# Side-chain replacements in an antibody Fv against a Thermoprotei exosome protein

The target was an exosome protein from Thermoprotei: MVKVMSLNFSASCHATEDVEKVKRAMLNLIPEDLRKKVSFDEQILKGHYGNPIIRLSFNLKGEDAEKTLRHIAKNIDEISKRLLNASLNLRLELPKLYLRFSKQEAYLGKIVLEDSDDIVKVVVSFSTKKTEALIKYLEKIGLI

The starting Fv, its heavy (HC) and light (LC) chains each numbered sequentially, was: VH: EVQLVESGGGLVQPGGSLRLSCAASGFTFSDSGMSWVRQAPGKGLEWVSVIGDDGDTDYADSVKGRFTISRHNSKNTLYLQMNSLRAEDTAVYYCARGKGYLGVWGQGTTVTVSS VL: DIVMTQSPSFLSASVGDRVTITCRASQGILNFLAWYQQKPGKAPKLLIYAANKLQSGVPSRFSGSGSGTEFTLTISSLQPEDFATYYCQQTWDQQQLTFGQGTKLEIK

Co-folded model of the target and the binder:
């Protein structure tokens, strides 16, 4: 039986961005009733030319992780769902699945896959390293 | 620019030990699985071992119990400890980024096991 | 383990030829397949991932096709720099990566 062990969310907030808007984009990816439980980790980094970059992250575990992945599966944009299905082998390093969502679309409440530098990264950890079992699980929850 | 540089190869007698290192740069090392692949002289590619970003490991049957893959994420370094070496372990050893397709390869380091 | 079998093991061709190399997996692997090129004394280089997607910097004369158990690598017009050994690799079982035995492509 495949279990969702954790989801790790991360995004960079660049000097020209509003930190609270980036946090809102990240929170829009999770069920509303879990948003109050989130505690952001903030790491201040230096960019190439010394400009500050804030790395925002949080982690969901156990039942909250499972609930959140199902929420994403239910609400993911249809084109993004097809793209994920076609590119799954690029995003799997079992037991992990690496998802990248548009930061801008997330701020607007939409869950859209995007392979760019301006994204919210979501790393899903599963209880299995068996590709067939994972694919069946992802089909079952409607993510692909 | 993504780079992988292996080191630690050399000549060793059967039963001996070597530790290979692979220095990684240009990507977030802690987020990627890493593999060792070897190639005996004149032969094809043979997968040796893989380590996940969380430290989970798998080995080819031919090396299981003798080789240990490990990583030090803060140093961006992958290792392969090779014990109880045999003549058939003679090969060029490559480190590569990934657990699936292997998008970046080092140039390899040569291990020769001979009396 | 998933056994990957390449055909042919050896191929002789001329510049300008269209070349096809095949790879068979011992079980279904969807599109979880990669192709590599290796020149003598050099590390392998990724050409194709996900059965049919070109890696960045790879010339468009290379293409991949297939799914399930049967896959092909095609070079549409062979160039002098394409003489090399080619390997397929399944990316399905990440606990036991396996490669085909290789196809050596030589100048006729």
């Amino acid at each position: 039986m495949v279990k969702v062990m954790s989801l790790n969310f991360s995004a960079s907030c660049h000097a020209t961005e509003d930190v609270e808007k980036v946090k809102r984009a990240m929170l829009n990816l999770i069920p509303e009733d879990l948003r109050k439980k989130v505690s952001f980790d903030e790491q201040i980094l230096k960019g190439h030319y010394g400009n500050p970059i804030i790395r925002l992250s949080f982690n969901l575990k156990g039942e909250d992780a499972e609930k959140t992945l199902r929420h994403i599966a239910k609400n993911i944009d249809e084109i993004s769902k097809r793209l994920l299905n076609a590119s799954l082998n690029l995003r799997l390093e079992l037991p992990k699945l690496y998802l990248r969502f548009s930061k801008q679309e997330a701020y607007l409440g939409k869950i859209v896959l995007e392979d760019s530098d301006d994204i919210v990264k979501v790393v899903v950890s599963f209880s299995t390293k068996k590709t067939e079992a994972l694919i069946k699980y992802l089909e079952k929850i409607g993510l692909i | 620019e993504v780079q992988l540089v292996e080191s630690g190869g050399g000549l060793v007698q059967p039963g001996g030990s070597l530790r290979l290192s692979c220095a990684a740069s240009g990507f977030t090392f802690s987020d990627s699985g890493m593999s060792w692949v070897r190639q005996a002289p004149g032969k094809g590619l043979e997968w040796v071992s893989v380590i996940g970003d969380d430290g989970d490991t798998d080995y080819a049957d031919s090396v299981k119990g003798r080789f240990t893959i490990s990583r030090h994420n803060s140093k961006n370094t992958l290792y392969l400890q090779m014990n109880s070496l045999r003549a058939e372990d003679t090969a060029v050893y490559y480190c590569a980024r990934g657990k699936g397709y292997l998008g970046v390869w080092g140039q390899g380091t040569t291990v020769t096991v001979s009396s | 383990d998933i056994v990957m079998t390449q055909s042919p093991s050896f191929l002789s061709a001329s510049v300008g030829d269209r070349v096809t190399i095949t790879c068979r997996a011992s079980q279904g692997i969807l599109n979880f397949l990669a192709w590599y090129q290796q020149k003598p004394g050099k590390a392998p280089k990724l050409l194709i991932y996900a059965a049919n997607k070109l890696q960045s910097g790879v010339p468009s004369r290379f293409s991949g096709s297939g799914s399930g158990t049967e896959f092909t690598l095609t070079i549409s017009s062979l160039q002098p720099e394409d003489f090399a050994t080619y390997y397929c690799q399944q990316t399905w079982d990440q606990q036991q990566l396996t490669f085909g035995q290789g196809t050596k492509l030589e100048i006729k």

All structures were predicted, and every effect came from comparing computed interfaces rather than from measurement.

## Step 1: arginine in place of LC Trp92

Compared with the starting design, the binder carrying LC Arg92 showed a large loss of predicted affinity. The tryptophan, in CDR-L3, had rested against target Thr131, Glu132 and Ile135, with a backbone hydrogen bond to Thr131. The variant could not be placed reliably, perhaps because a flexible, charged chain covered this patch poorly. The start remained the working design.

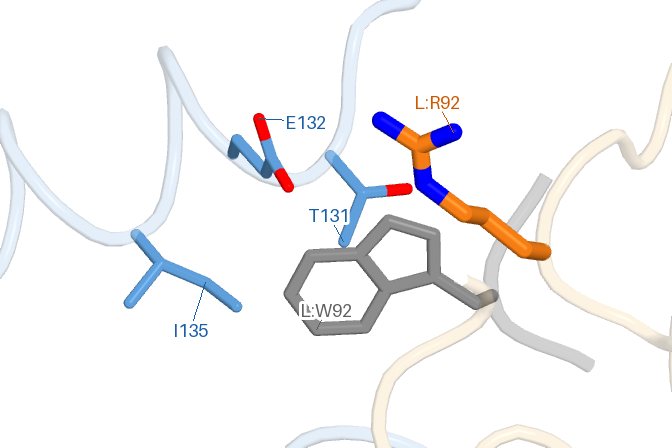
Arginine in place of LC Trp92 near target Thr131, Glu132 and Ile135, with the old side chain gray, the new one orange and target residues blue. The close-ups each come from a single predicted structure, whose polar contacts are dashed; the description keeps to bonds found in a majority of the models.

## Step 2: asparagine in place of HC Asp56, glutamate in place of LC Gln94

With both replacements, the target was predicted to be engaged far worse than by the working design, which was retained. HC Asp56 had formed a salt bridge with target Lys129, which neutral asparagine could not do. LC Gln94 had hydrogen-bonded to the backbone of target Leu92 and Leu94, and glutamate lacked its amide donor. No dependable complex emerged, and either change could have been responsible.

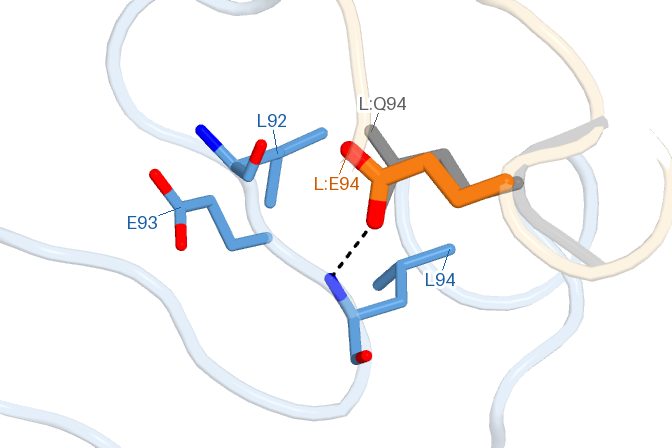
Glutamate in place of LC Gln94, beside target Leu92, Glu93 and Leu94.

## Step 3: tyrosine in place of HC Asp58, isoleucine in place of LC Leu30

Engineering in this pair made the binder a looser predicted partner, and it was dropped. At HC 58, in CDR-H2, a salt bridge to target Lys129 became a hydrogen bond, although HC Asp54 gained a bridge to that lysine. Either residue at LC 30 only grazed target Ile135, so the missing charge was the likelier cause.

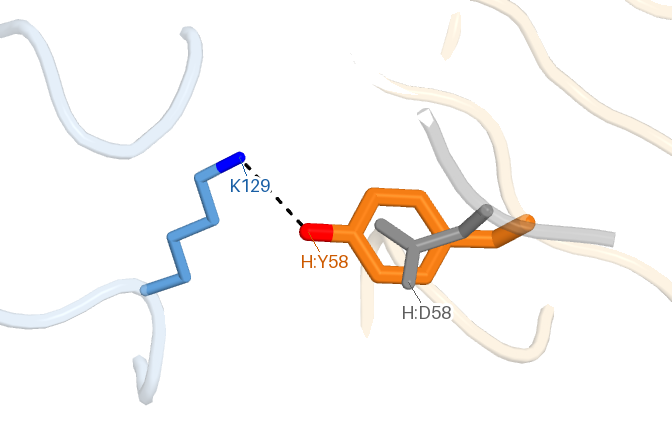
Tyrosine in place of HC Asp58, beside target Lys129.

## Step 4: tryptophan in place of LC Phe32, lysine in place of LC Ala50

The computed effect on affinity was strongly detrimental, and the pair was set aside. The tryptophan kept the phenylalanine's contacts with target Asn89, Leu92, Thr131 and Ile135 and added Leu88. Where alanine had brushed target Asn89 and Leu90, lysine pressed against them and hydrogen-bonded to the Ala86 backbone. LC Gln94 stopped packing on target Leu94, but the contacts hardly explained so large a loss.

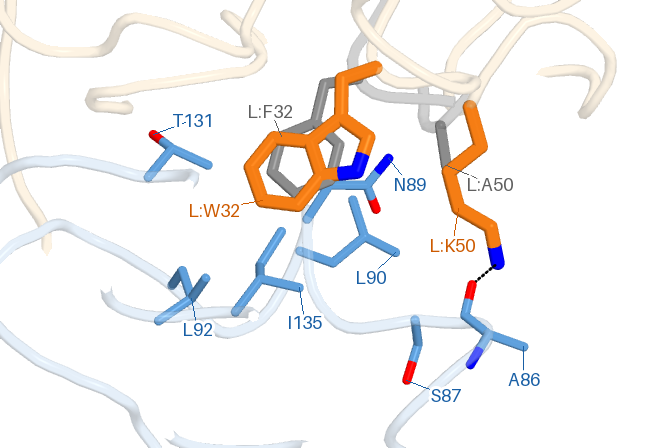
Tryptophan in place of LC Phe32 and lysine in place of LC Ala50, near target Ala86, Asn89, Leu90 and Leu92.

## Step 5: threonine in place of LC Trp92

Modelling suggested that LC Thr92 severely hindered recognition, so the tryptophan stayed. No credible binding arrangement was found. Since long arginine and short threonine both fared badly, the patch at target Thr131, Glu132 and Ile135 probably needed a broad ring.

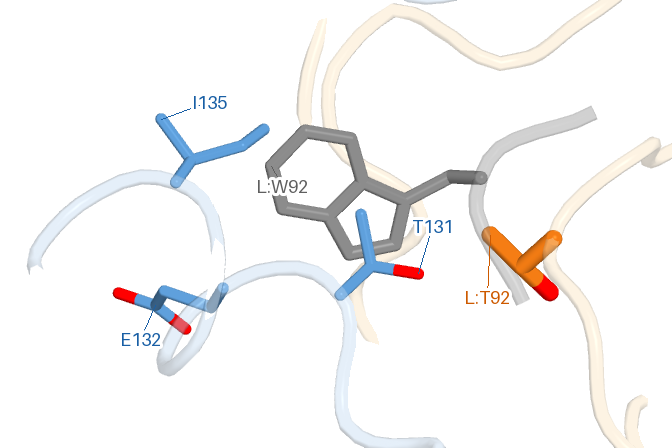
Threonine in place of LC Trp92, beside target Thr131, Glu132 and Ile135.

## Step 6: proline in place of LC Gln94

All told, the proline variant was predicted to bind far more weakly and was discarded. Its position on the target was uncertain. Proline could not supply the glutamine's hydrogen bonds to the backbone of target Leu92 and Leu94, and may also have distorted CDR-L3.

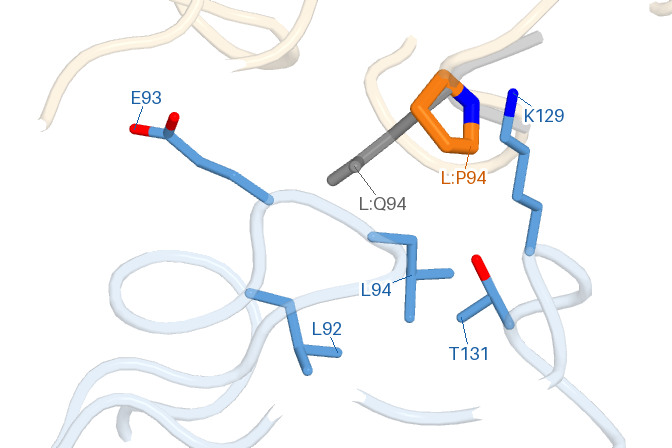
Proline in place of LC Gln94, near target Leu92, Glu93 and Leu94.

## Step 7: serine in place of LC Thr91, glycine in place of LC Gln95

Relative to the working design, this variant lost much of its predicted affinity and was not kept. LC Thr91 had only skimmed target Asn89, whereas LC Gln95 had lain against target Lys129 and hydrogen-bonded to Lys130. Removing the glutamine side chain seemed the greater disturbance, but without a reliable structure that remained an inference.

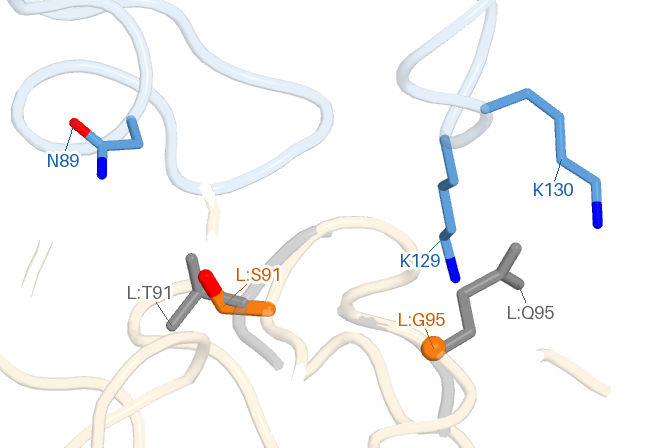
Glycine in place of LC Gln95 and serine in place of LC Thr91, near target Asn89, Lys129 and Lys130.

## Step 8: tyrosine in place of HC Lys99, isoleucine in place of LC Gln94

With these two residues installed, modelled engagement of the target was much poorer, and neither was adopted. HC Lys99, in CDR-H3, had packed against target Glu93 and hydrogen-bonded to the Leu94 backbone, which LC Gln94 also bound. The pair thus disturbed both partners of that loop, possibly explaining why no convincing complex formed.

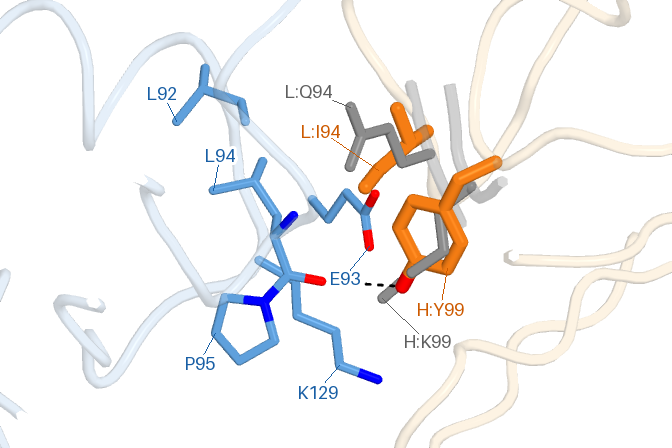
Tyrosine in place of HC Lys99 and isoleucine in place of LC Gln94, near target Leu92, Glu93 and Leu94.

## Step 9: serine in place of HC Asp58, glutamate in place of HC Lys99

Given these replacements, the target was expected to find the binder a far looser partner, so the working design stood. The variant had no trustworthy placement. Serine removed a charge that had paired with target Lys129, and glutamate put a like charge near target Glu93. Either could have done the damage.

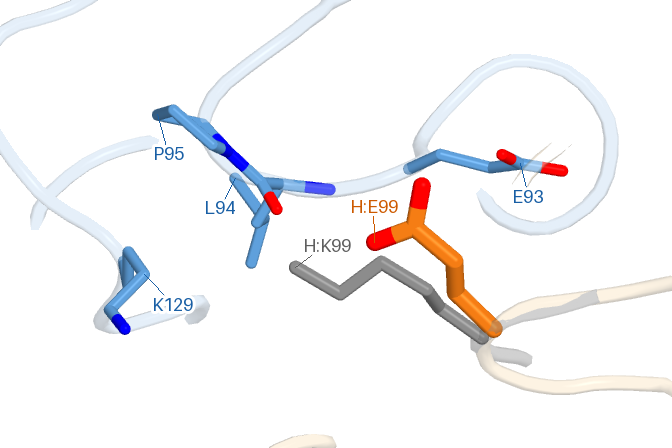
Glutamate in place of HC Lys99, laid onto the earlier design's pose, near target Glu93 and Leu94.

## Step 10: tryptophan in place of LC Phe32

The predicted effect on affinity was beneficial, and this became the working design. The larger CDR-L1 ring reached target Leu88 and kept Asn89, Leu92 and Thr131, while giving up Ile135. Better filling of this partly hydrophobic site apparently outweighed losing HC Gly33's backbone hydrogen bond to target Glu93 and HC Asp56's packing on target Lys129. This implicated LC Lys50 in step 4, alone or in combination with the tryptophan.

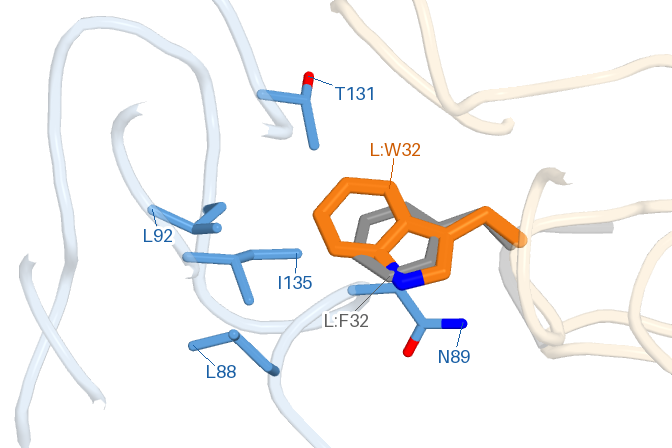
Tryptophan in place of LC Phe32, among target Leu88, Asn89, Leu92, Thr131 and Ile135.

## Step 11: valine in place of HC Lys99

The model indicated that HC Val99 hindered recognition, and lysine was retained. Valine still lay against target Glu93 but lost the hydrogen bond to the Leu94 backbone. HC Tyr101 gained one to target Asn89, seemingly without compensating. A long, positive donor appeared to suit this position.

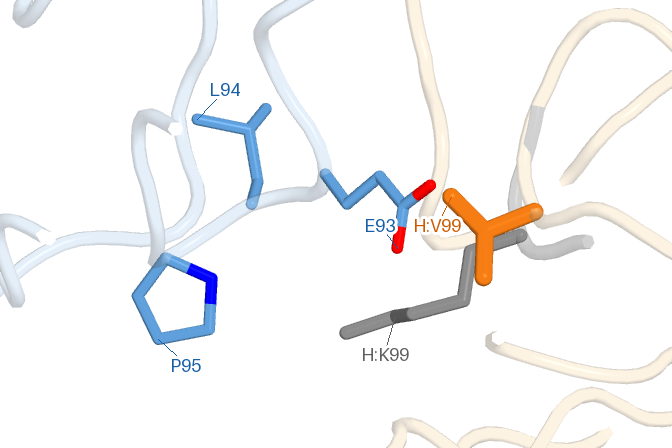
Valine in place of HC Lys99, beside target Glu93, Leu94 and Pro95.

## Step 12: tyrosine in place of HC Asp54, asparagine in place of LC Ala50

Overall, this variant bound more weakly in the prediction and was left behind. The tyrosine kept the aspartate's packing on target Lys96 but not its salt bridge. The asparagine added hydrogen bonds to target Asn89 and the Ala86 backbone. HC Tyr101 also bonded to that Asn89, while LC Asn31 lost its backbone bond to it. Either the lost charge or crowding at LC 50 may have been costly.

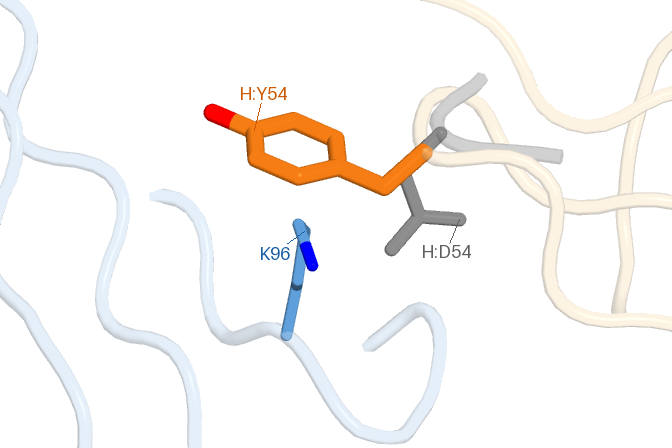
Tyrosine in place of HC Asp54, beside target Lys96.

## Step 13: methionine in place of HC Asp53, leucine in place of HC Asp58

Against the working design, this binder showed a steep fall in computed affinity and was rejected. Methionine merely rested on target Tyr98, where aspartate had hydrogen-bonded to it and formed a salt bridge with Lys96. Leucine made no lasting contact, and both HC 58 and HC Asp56 lost their bridges to target Lys129. Despite new contacts from HC Tyr101 to target Asn89, hydrophobic side chains seemed poor partners for these lysines.

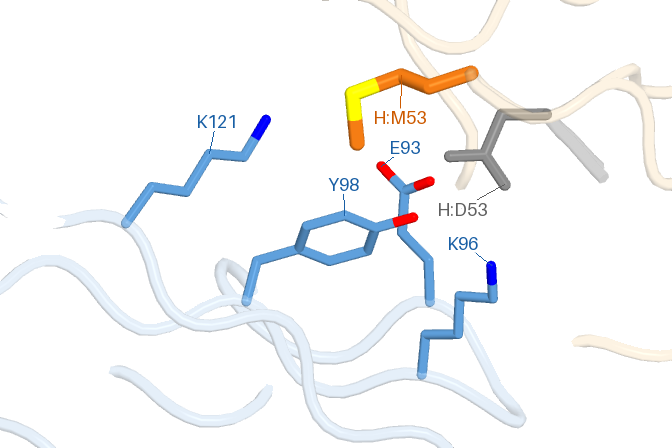
Methionine in place of HC Asp53, near target Lys96 and Tyr98.

## Step 14: lysine in place of HC Asp54, arginine in place of LC Trp32

With both positive charges present, the target was predicted to be engaged far less well, and the working design was unchanged. No reliable complex was obtained. The lysine might have repelled target Lys96, while the arginine removed the ring lying against target Leu88 and Leu92; their effects could not be separated.

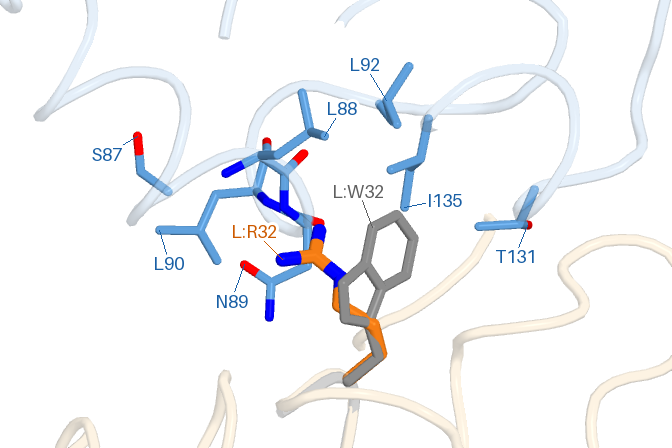
Arginine in place of LC Trp32, laid onto the earlier design's pose, near target Leu88, Asn89, Leu92 and Thr131.

## Step 15: threonine in place of HC Gly100, asparagine in place of LC Thr91

Building in this pair gave the target a tighter predicted partner, and both were carried forward. Neither old residue had held a steady contact in the working design. HC Thr100 now grazed target Leu92 and Glu93, LC Asn91 brushed target Asn89, and LC Lys53 settled against target Leu90. Such light contacts explained little, though replacing glycine may have steadied CDR-H3.

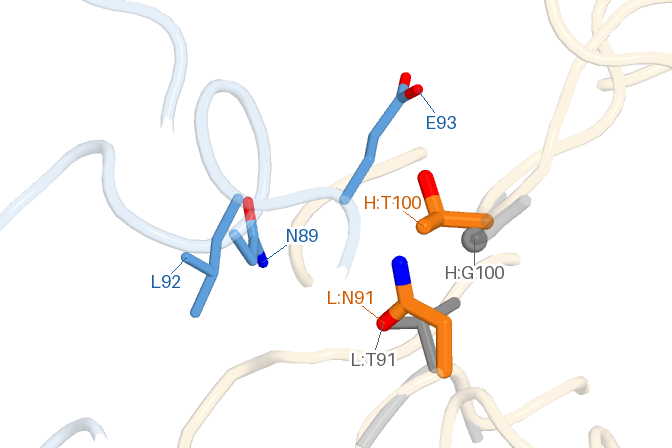
Threonine in place of HC Gly100 and asparagine in place of LC Thr91, near target Asn89, Leu92 and Glu93.

## Step 16: phenylalanine in place of HC Leu102, arginine in place of LC Leu30

The expected effect on affinity was favorable, and both joined the working design. Where LC Leu30 had only skimmed target Ile135, arginine packed against it, hydrogen-bonded to target Asn85 and formed a salt bridge with Glu139. LC Asn91 gained a hydrogen bond to target Asn89, while LC Asn31 lost its backbone bond there and HC Tyr101 its packing on target Leu90. Neither residue at HC 102 steadily touched the target, making arginine the likelier contributor, although it was never tested alone.

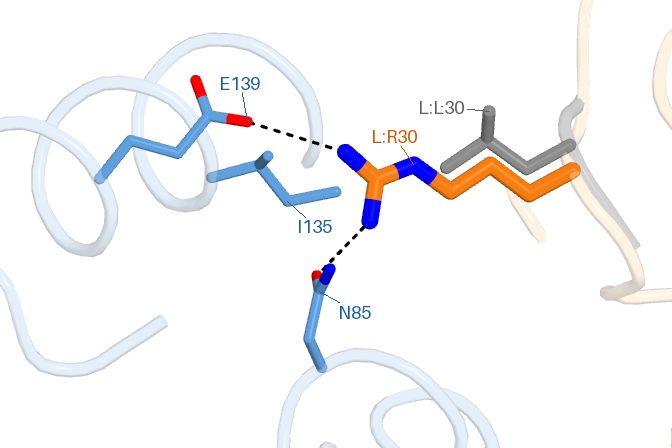
Arginine in place of LC Leu30, near target Asn85, Ile135 and Glu139.

## Step 17: histidine in place of HC Asp58, isoleucine in place of HC Thr100

The prediction was that this pair hindered recognition, and it was not kept. Isoleucine packed more fully on target Glu93, but histidine only leaned on target Lys129, without the salt bridge. HC Thr57 lost its backbone hydrogen bond to that lysine, and LC Gln95 its bond to target Lys130. The result again suggested a need for negative charge at HC 58.

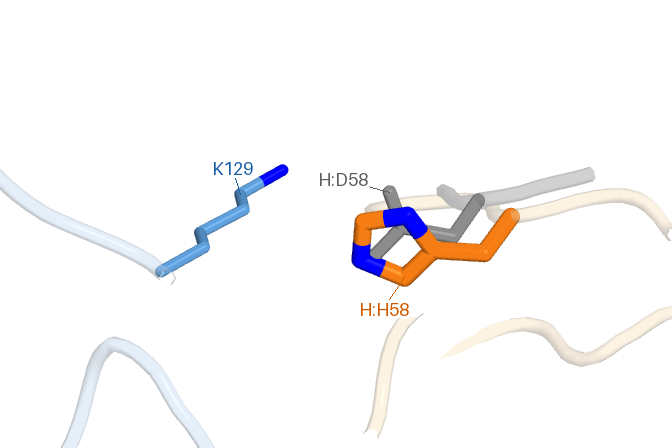
Histidine in place of HC Asp58, beside target Lys129.

## The final design and what the target favored

The best design, from step 16, carried HC Thr100 and Phe102 with LC Arg30, Trp32 and Asn91. Its interface was modelled with confidence, and its predicted binding was far better than that of the start.

Its sequence was: VH: EVQLVESGGGLVQPGGSLRLSCAASGFTFSDSGMSWVRQAPGKGLEWVSVIGDDGDTDYADSVKGRFTISRHNSKNTLYLQMNSLRAEDTAVYYCARGKTYFGVWGQGTTVTVSS VL: DIVMTQSPSFLSASVGDRVTITCRASQGIRNWLAWYQQKPGKAPKLLIYAANKLQSGVPSRFSGSGSGTEFTLTISSLQPEDFATYYCQQNWDQQQLTFGQGTKLEIK

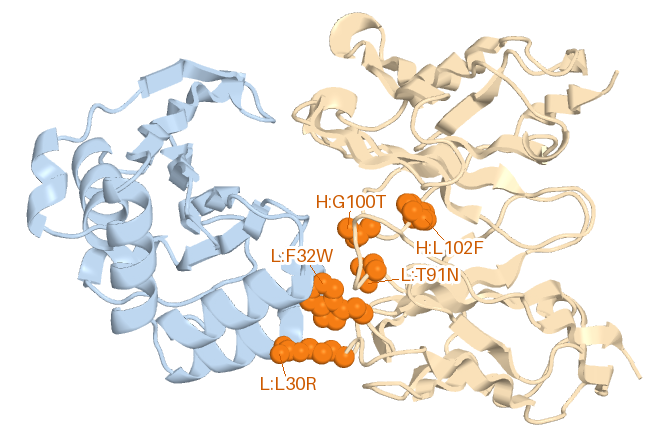
The whole final complex, with the target pale blue, the binder pale orange and side chains that differ from the start as orange spheres.

The predictions favored broad aromatic rings against the target's helices: LC Trp32 over Leu88, Asn89, Leu92 and Thr131, and LC Trp92 over Thr131, Glu132 and Ile135. They favored long hydrogen-bond donors for the target loop from Leu92 to Leu94, supplied by LC Gln94 and HC Lys99, with LC Gln95 attending to target Lys129 and Lys130.

They also favored complementary charges, with HC Asp54 facing target Lys96, HC Asp56 and Asp58 facing target Lys129, and LC Arg30 reaching target Glu139. That evidence came from paired replacements and was less direct.

The changes to avoid, by these predictions, were removing either tryptophan or the loop's donors, neutralizing or reversing the CDR-H2 aspartates, and probably enlarging LC Ala50, where extra contacts never came with better computed binding.